Designing a minibinder against a phage major tail protein

The target is a TP901-1 family phage major tail protein from Planctomycetota, possibly a single domain of it: MSVVLGKDAKLYFCAAGIGGTPTWTELTNVKNVTVNLQKGEADVTTRGNNGWKASVGTLKEGSIEFEMVWDTEDAGFEALSAAYFGDTAIGIAAMDGDITEAGRRGLWADMAVVDFSREEPLEEALSVKVTLKPTYSANAPEWKTIPNP

The starting design is a helical minibinder of 75 residues: GLSPKAFAALERFRRDDLRFLRRARRPGSSERLRRQARRSARFTIRTIRRVAGKNSRRDRRRLDRMIRDLERLLS

Predicted complex (target, then binder):
């Protein structure tokens, strides 16, 4: 079973990762966002493992893909490029709405930028195609509900 | 050190940047193509410089050569 956030999903990043109290910055220069996150019903079916693997293993096969405007002045662009070329994890929140609104739900995970490739359409502005995948982290992926203030 | 993935990505960016810069130098090329090609090449150079200090002497020479190739077409 997979959880598909709608095309209205909002993406946020935190270069320091999802641990502690992350400071989230929205990725606002993105389009064609596809979020394919697989929730671990398959890991639950291996019940001899008491279900603990569900939270760790459910995102191995997930991905987030999008196009981003080529803008070296944009904080999100710089953070994603730094994570890609530096082979470092970046904290990602994929939310069903504004992360500051109580009750909103989404996935928080430390992710690797596994693809960061230039798109070169004729006569159009430069963009990059970005692919994020869950990566090993001390902070397991979490399904979050934004609490009341 | 820079990982093989990141090295390959920089080589790919360099290759594409050189192709773009050469196309942009042709007579009749649009101002937009010239601007985009130069912007992309400058990004690649900056990225190489950011990571060069953490590499072996051999790898740094490789990275420096990438920069020189791009700078030759930028000037």

The binder meets the target mainly through its first two helices. They face an aromatic patch formed by the target's W70, F77, Y84, F85 and F116, bordered by the acidic E78, D87 and E120 and the basic R118. The structures and binding changes described here are all computed from a model of each variant's interface, not measured. Every replacement is in the binder.

1. S3->R with F43->Y ranks about the same as the starting design. In the binder's opening loop, R3 trades serine's hydrogen bond to the target's D87 for a salt bridge, and also bonds to the backbone of Y84. On helix 2, Y43 adds hydrogen bonds to the target's E78 and S81 but gives up packing against W70 and F85. The polar gains may simply offset the aromatic losses, and neither replacement is kept.

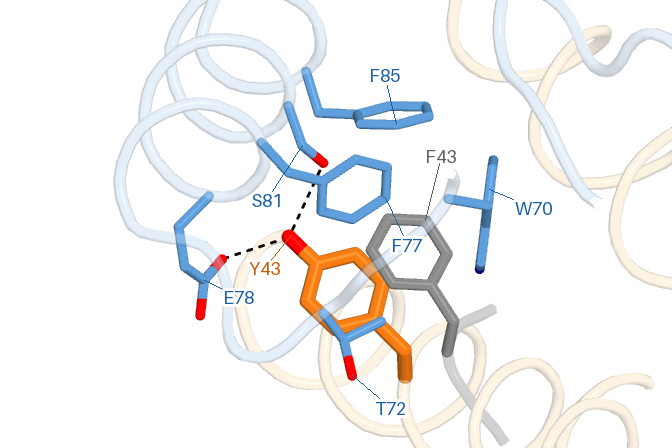
F43->Y among the target's W70, F77, E78, S81 and F85, with the old side chain gray, the new one orange and target residues blue. Each close-up shows one of several predicted models, with close polar atoms joined by dashes; the text goes by what most predictions agree on, which may be fewer bonds.

2. A6->K with L10->G is disfavored by the calculation, and no reliable binding pose emerges. Both sit on helix 1, where A6 only grazed the target's F85 and D87, while L10 rested against F85. Glycine removes that hydrophobic side chain and tends to loosen a helix. This makes it the likelier cause, though the mutant does not separate the two.

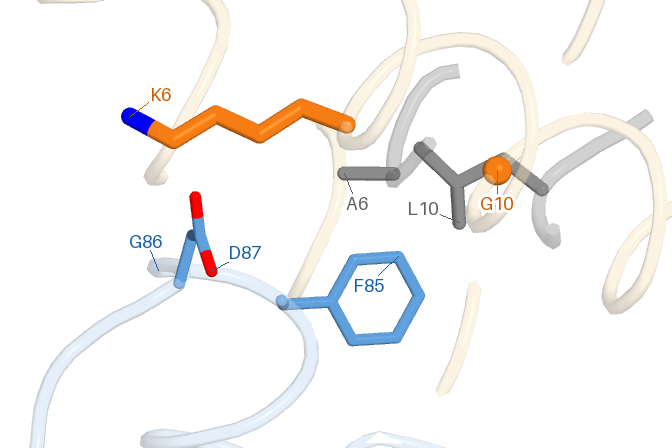
A6->K and L10->G beside the target's F85, G86 and D87.

3. F13->Y, D17->K and R39->H together rank far worse, leaving the binder's placement uncertain. F13 lay against the target's W70, F85 and F116, where a hydroxyl may be hard to accommodate. D17, one turn along helix 1, formed a salt bridge with the target's R118, so lysine puts like charges together. R39 on helix 2 only brushed W70.

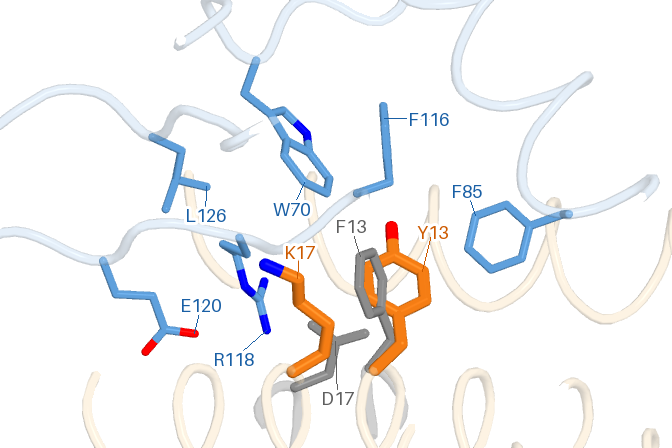
F13->Y and D17->K, laid onto the earlier design's pose, with the target's W70, F85, F116 and R118.

4. For D16->G, D17->E and R46->L, the predicted effect is negative, again without a dependable pose. Removing D16 should ease repulsion from the target's E120, but puts a glycine in helix 1. E17 keeps the charge that paired with the target's R118, on a longer side chain, and L46 cannot make arginine's salt bridge to the target's E78. Any of the three could contribute.

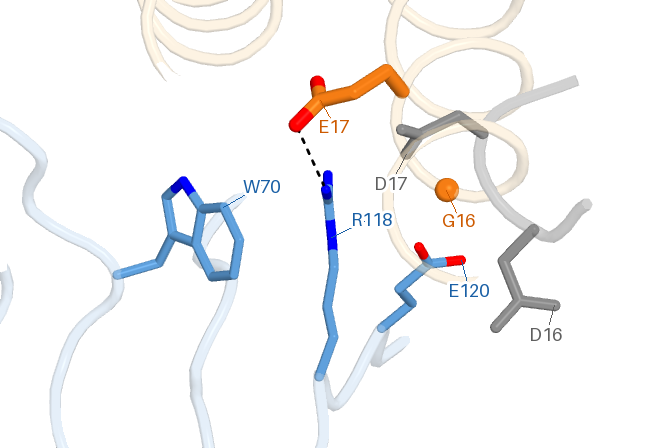
D17->E and D16->G near the target's W70, R118 and E120.

5. The combination of R23->S, F43->Y and R50->N ranks worse. The two arginines had only glancing contacts, R23 with the target's L122 and R50 with S81 and A82, and their shorter successors make no lasting ones. Y43 hydrogen-bonds to the target's S81 and keeps W70, but again leaves F85. Elsewhere, the binder's F20 moves from R118 to L126 and its R39 pairs with D71. Losing two positive charges beside an acidic target may also matter.

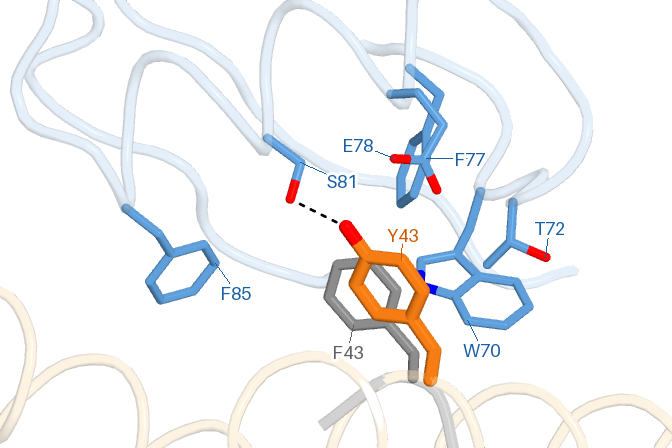
F43->Y with the target's W70, T72, F77, S81 and F85.

6. D17->Y alone is predicted to diminish binding sharply, and the model finds no convincing pose. A small acid paired with the target's R118 becomes a bulky neutral ring. With nothing else changed, the loss belongs to position 17, though it could reflect the missing salt bridge, crowding, or both.

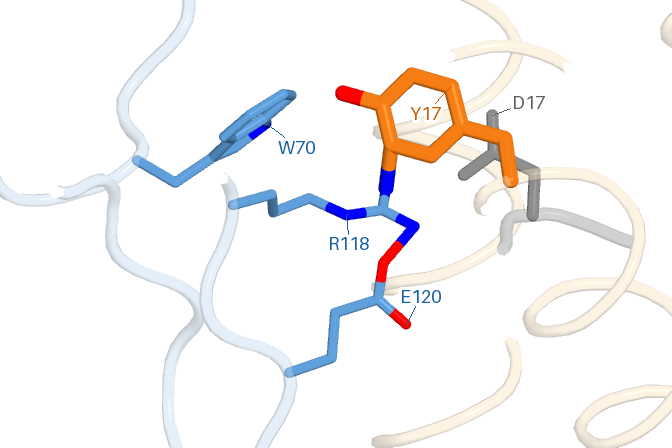
D17->Y beside the target's W70, R118 and E120.

7. S40->N leaves predicted binding essentially unchanged. This helix 2 serine hydrogen-bonded to the target's R118, whereas the longer asparagine lies against W70 and bonds to it instead. Meanwhile the binder's F20 loses contact with R118, and its F43 with F85. The exchange looks roughly even, and the starting design stays in place.

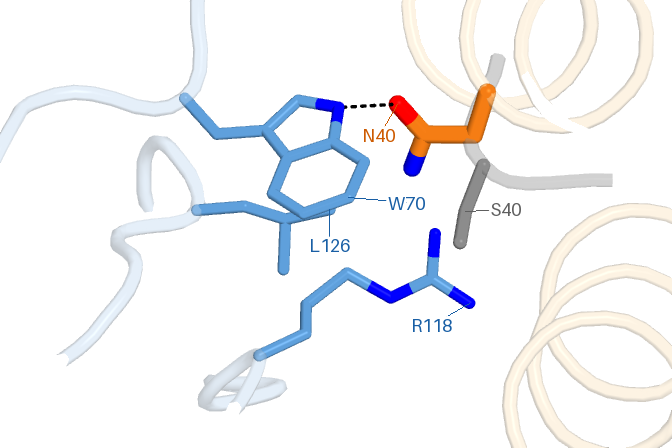
S40->N with the target's W70, R118 and L126.

8. The calculation strongly disfavors L2->G, D17->N and F43->L together, and cannot place the binder with confidence. L2, in the opening loop, only skimmed the target's F85. N17 keeps aspartate's shape but lacks the charge that attracted the target's R118. L43 is smaller than the ring that spanned the target's W70, T72, F77, S81 and F85. Two substantial interactions are therefore probably weakened at once.

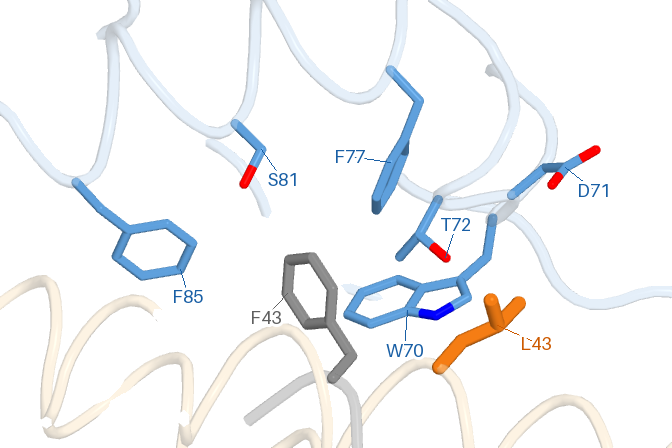
F43->L among the target's W70, T72, F77, S81 and F85.

9. R23->Y ranks worse. On helix 1, tyrosine settles against the target's L122, which arginine had scarcely reached. However, the binder's F20 comes away from R118 and its F43 from F85. Those same losses accompanied a neutral result with S40->N, so the contacts alone do not explain the drop.

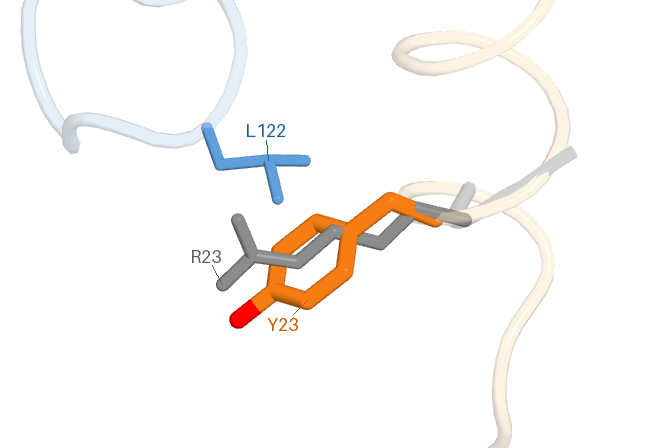
R23->Y beside the target's L122, with the old binder laid onto the new pose.

10. R12->Q is favored by the calculation and becomes the best design so far. Arginine on helix 1 hydrogen-bonded to the target's Y84, while glutamine has no persistent partner here. The gains lie elsewhere: the binder's K5 forms a salt bridge with the target's D115, and A6 takes over from A9 against Y84. F20 again loses R118, and F43 loses F85. The shorter side chain may let helix 1 settle into a more suitable position.

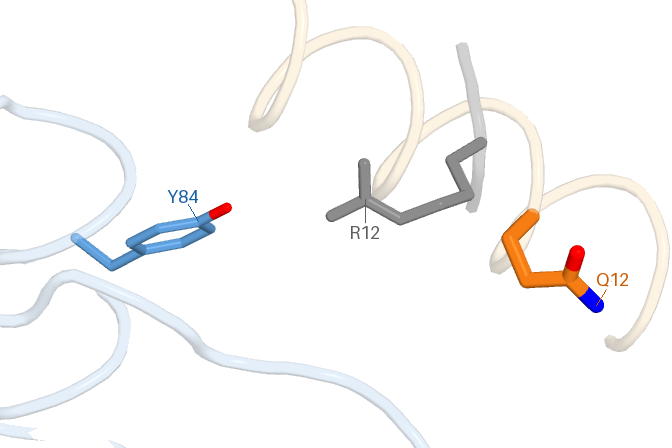
R12->Q next to the target's Y84.

11. On this new background, D17->K, R46->Q and R50->M have a large negative predicted effect and yield no trustworthy pose. K17 once more sets a positive charge near the target's R118, and Q46 gives up the salt bridge to its E78. R50 made only faint contact with the target's A82. Removing two salt bridges is a plausible cause, and D17->Y has already shown that position 17 is sensitive.

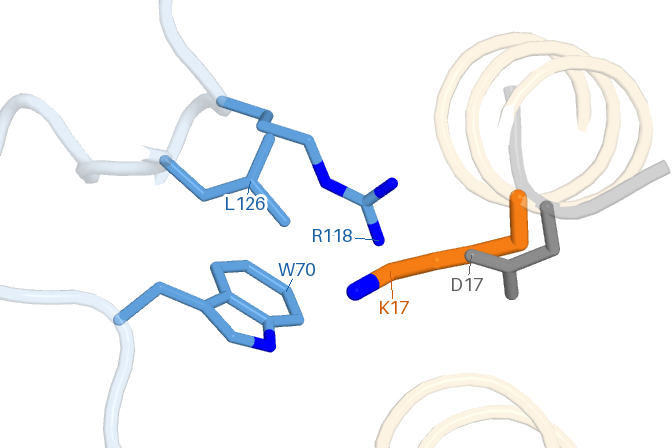
D17->K, laid onto the earlier design's pose, with the target's W70, R118 and L126.

12. R39->Y with T47->F ranks far worse, with no well-defined complex. Both are on helix 2. In the best design so far, R39 forms a salt bridge with the target's E73, which tyrosine cannot reproduce. The compact T47 lies against the target's F85, where a phenyl ring may not fit. Lost charge and added bulk are both candidates.

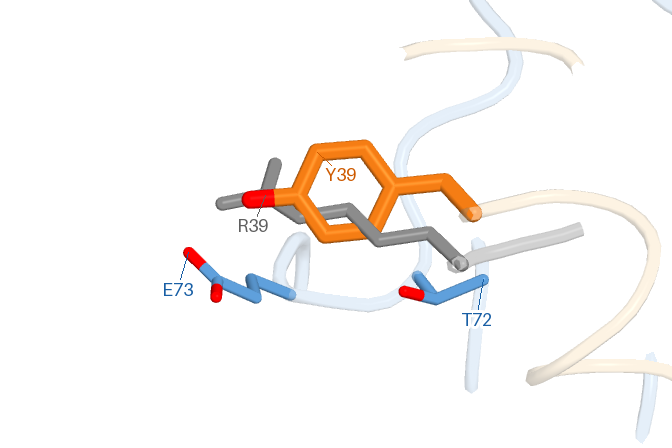
R39->Y near the target's T72 and E73.

13. A6->K, A9->L and F13->M are predicted to boost binding, and all three are carried forward. K6 keeps alanine's contacts with the target's Y84 and F85 and adds a salt bridge to D87. L9 extends beyond F85 to reach F116, while M13 retains only W70 of phenylalanine's partners, which also included F85, F116 and R118. Leucine thus appears to take over part of the ring's job.

The gain comes even though the binder's K5 loses its packing on D115 and its bond to the V114 backbone, and D17 loses its salt bridge to R118. No replacement can take sole credit, but the result adds to the suspicion that L10->G caused the drop in mutant 2.

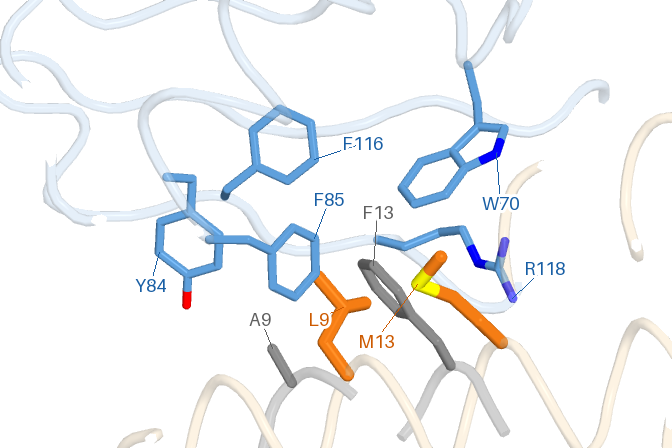
F13->M and A9->L with the target's W70, Y84, F85, F116 and R118.

14. With K6->F, R39->H and R46->K, the predicted effect is strongly negative and the pose is unresolved. Phenylalanine might suit the target's Y84 and F85, but it cannot pair with D87. Histidine is shorter than arginine and mostly neutral, so it probably forfeits the salt bridge to the target's E73. R46->K conserves charge at a position now only loosely touching the target's E78, and seems the mildest of the three.

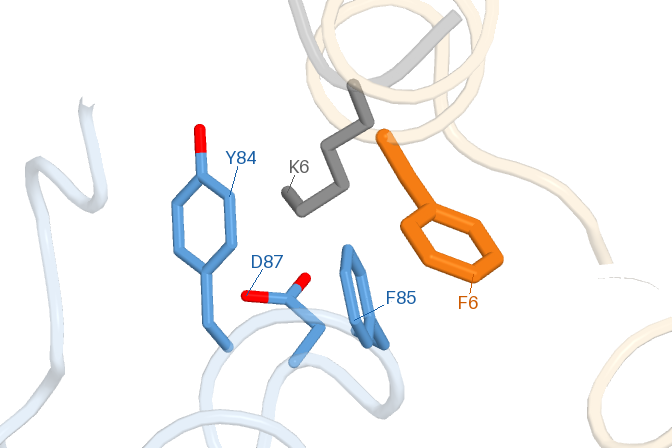
K6->F beside the target's Y84, F85 and D87.

15. K6->E by itself ranks far worse. Glutamate still lies against the target's Y84 and F85, but the salt bridge with D87 becomes a close approach between two negative charges. Because the packing partners stay the same, charge is the most likely explanation.

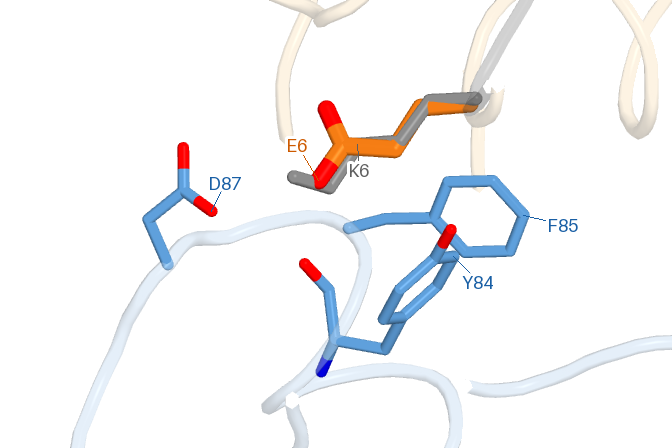
K6->E with the target's Y84, F85 and D87.

16. Q36->L with S40->N ranks better, giving a new best design so far. By now neither Q36 nor S40 on helix 2 holds a stable contact with the target. L36 makes none either, and N40 only grazes the target's W70, T72 and L126, so contacts explain little. Leucine may steady the helix, or asparagine may fill a small gap. S40->N was neutral earlier, but that was on a different background, so the credit remains open.

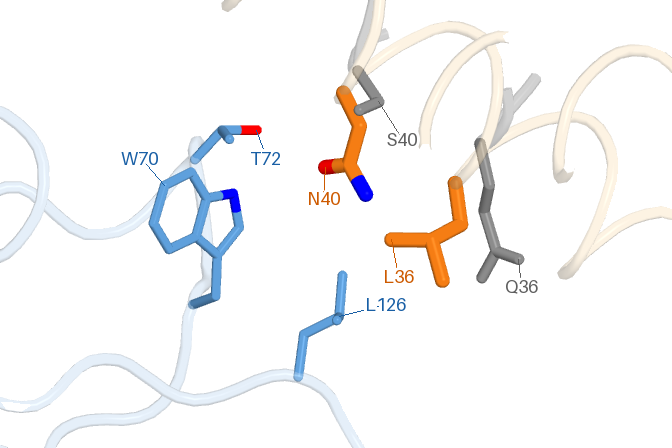
S40->N and Q36->L near the target's W70, T72 and L126.

17. M66->Y makes no appreciable difference to predicted binding and is not kept. The position is on helix 3, and neither side chain maintains contact with the target, which fits the unchanged ranking.

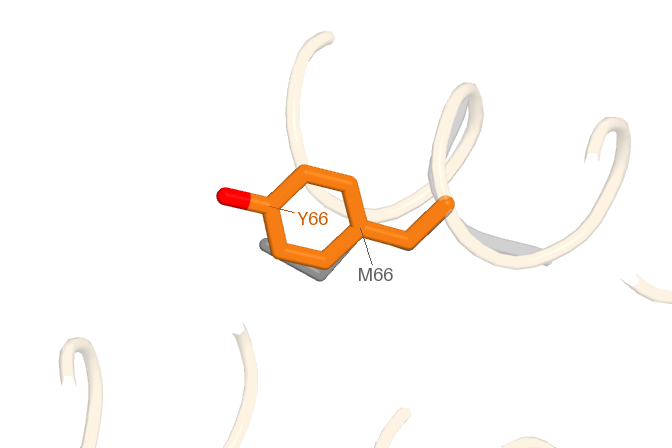
M66->Y, with no target residue close enough to be drawn.

The best design overall is mutant 16, which carries A6->K, A9->L, R12->Q, F13->M, Q36->L and S40->N. It ranks far better than the starting design, and its interface is predicted with confidence.

Its sequence is: GLSPKKFALLEQMRRDDLRFLRRARRPGSSERLRRLARRNARFTIRTIRRVAGKNSRRDRRRLDRMIRDLERLLS

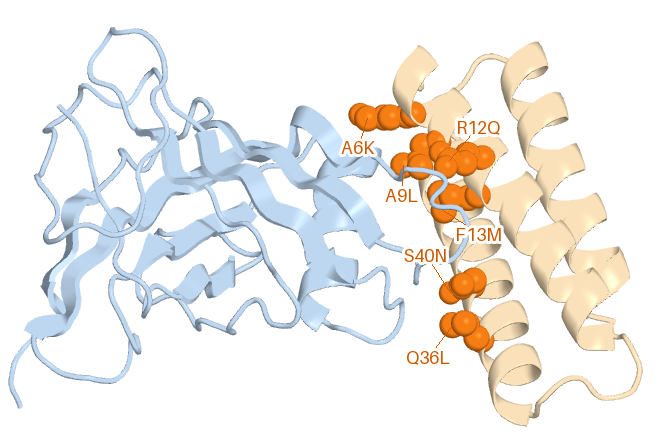
The whole final complex, with the target pale blue, the binder pale orange and side chains that differ from the start as orange spheres.

For this target, the predictions favor a binder that covers the aromatic patch with closely fitting, largely nonpolar side chains. The binder's L9, L10, T47 and V51 gather around the target's F85, with L9 also reaching F116. M13 rests on W70, F20 on L126, and the ring of F43 spans W70, T72, F77 and E78.

Around that patch, the predictions favor complementary charges. The clearest case is position 6, where lysine lies along the target's Y84 and F85 and pairs with D87. The binder's K5 pairs with D115, R39 with D71 and E73, and R46 with E78. The target's R118 takes a salt bridge from D16 and a backbone hydrogen bond from Q12, where glutamine is preferred to arginine. Aspartate remains the safest choice at 17: although its own salt bridge is absent from the final model, every mutant that replaced it ranked lower.

The clearest things to avoid are an acid at position 6 and tyrosine at 17 or 23, each disfavored on its own. Glycine within helix 1, a large ring at 47, a smaller side chain at 43 and loss of positive charge at 39 or 46 also look risky, though they were only tested alongside other replacements.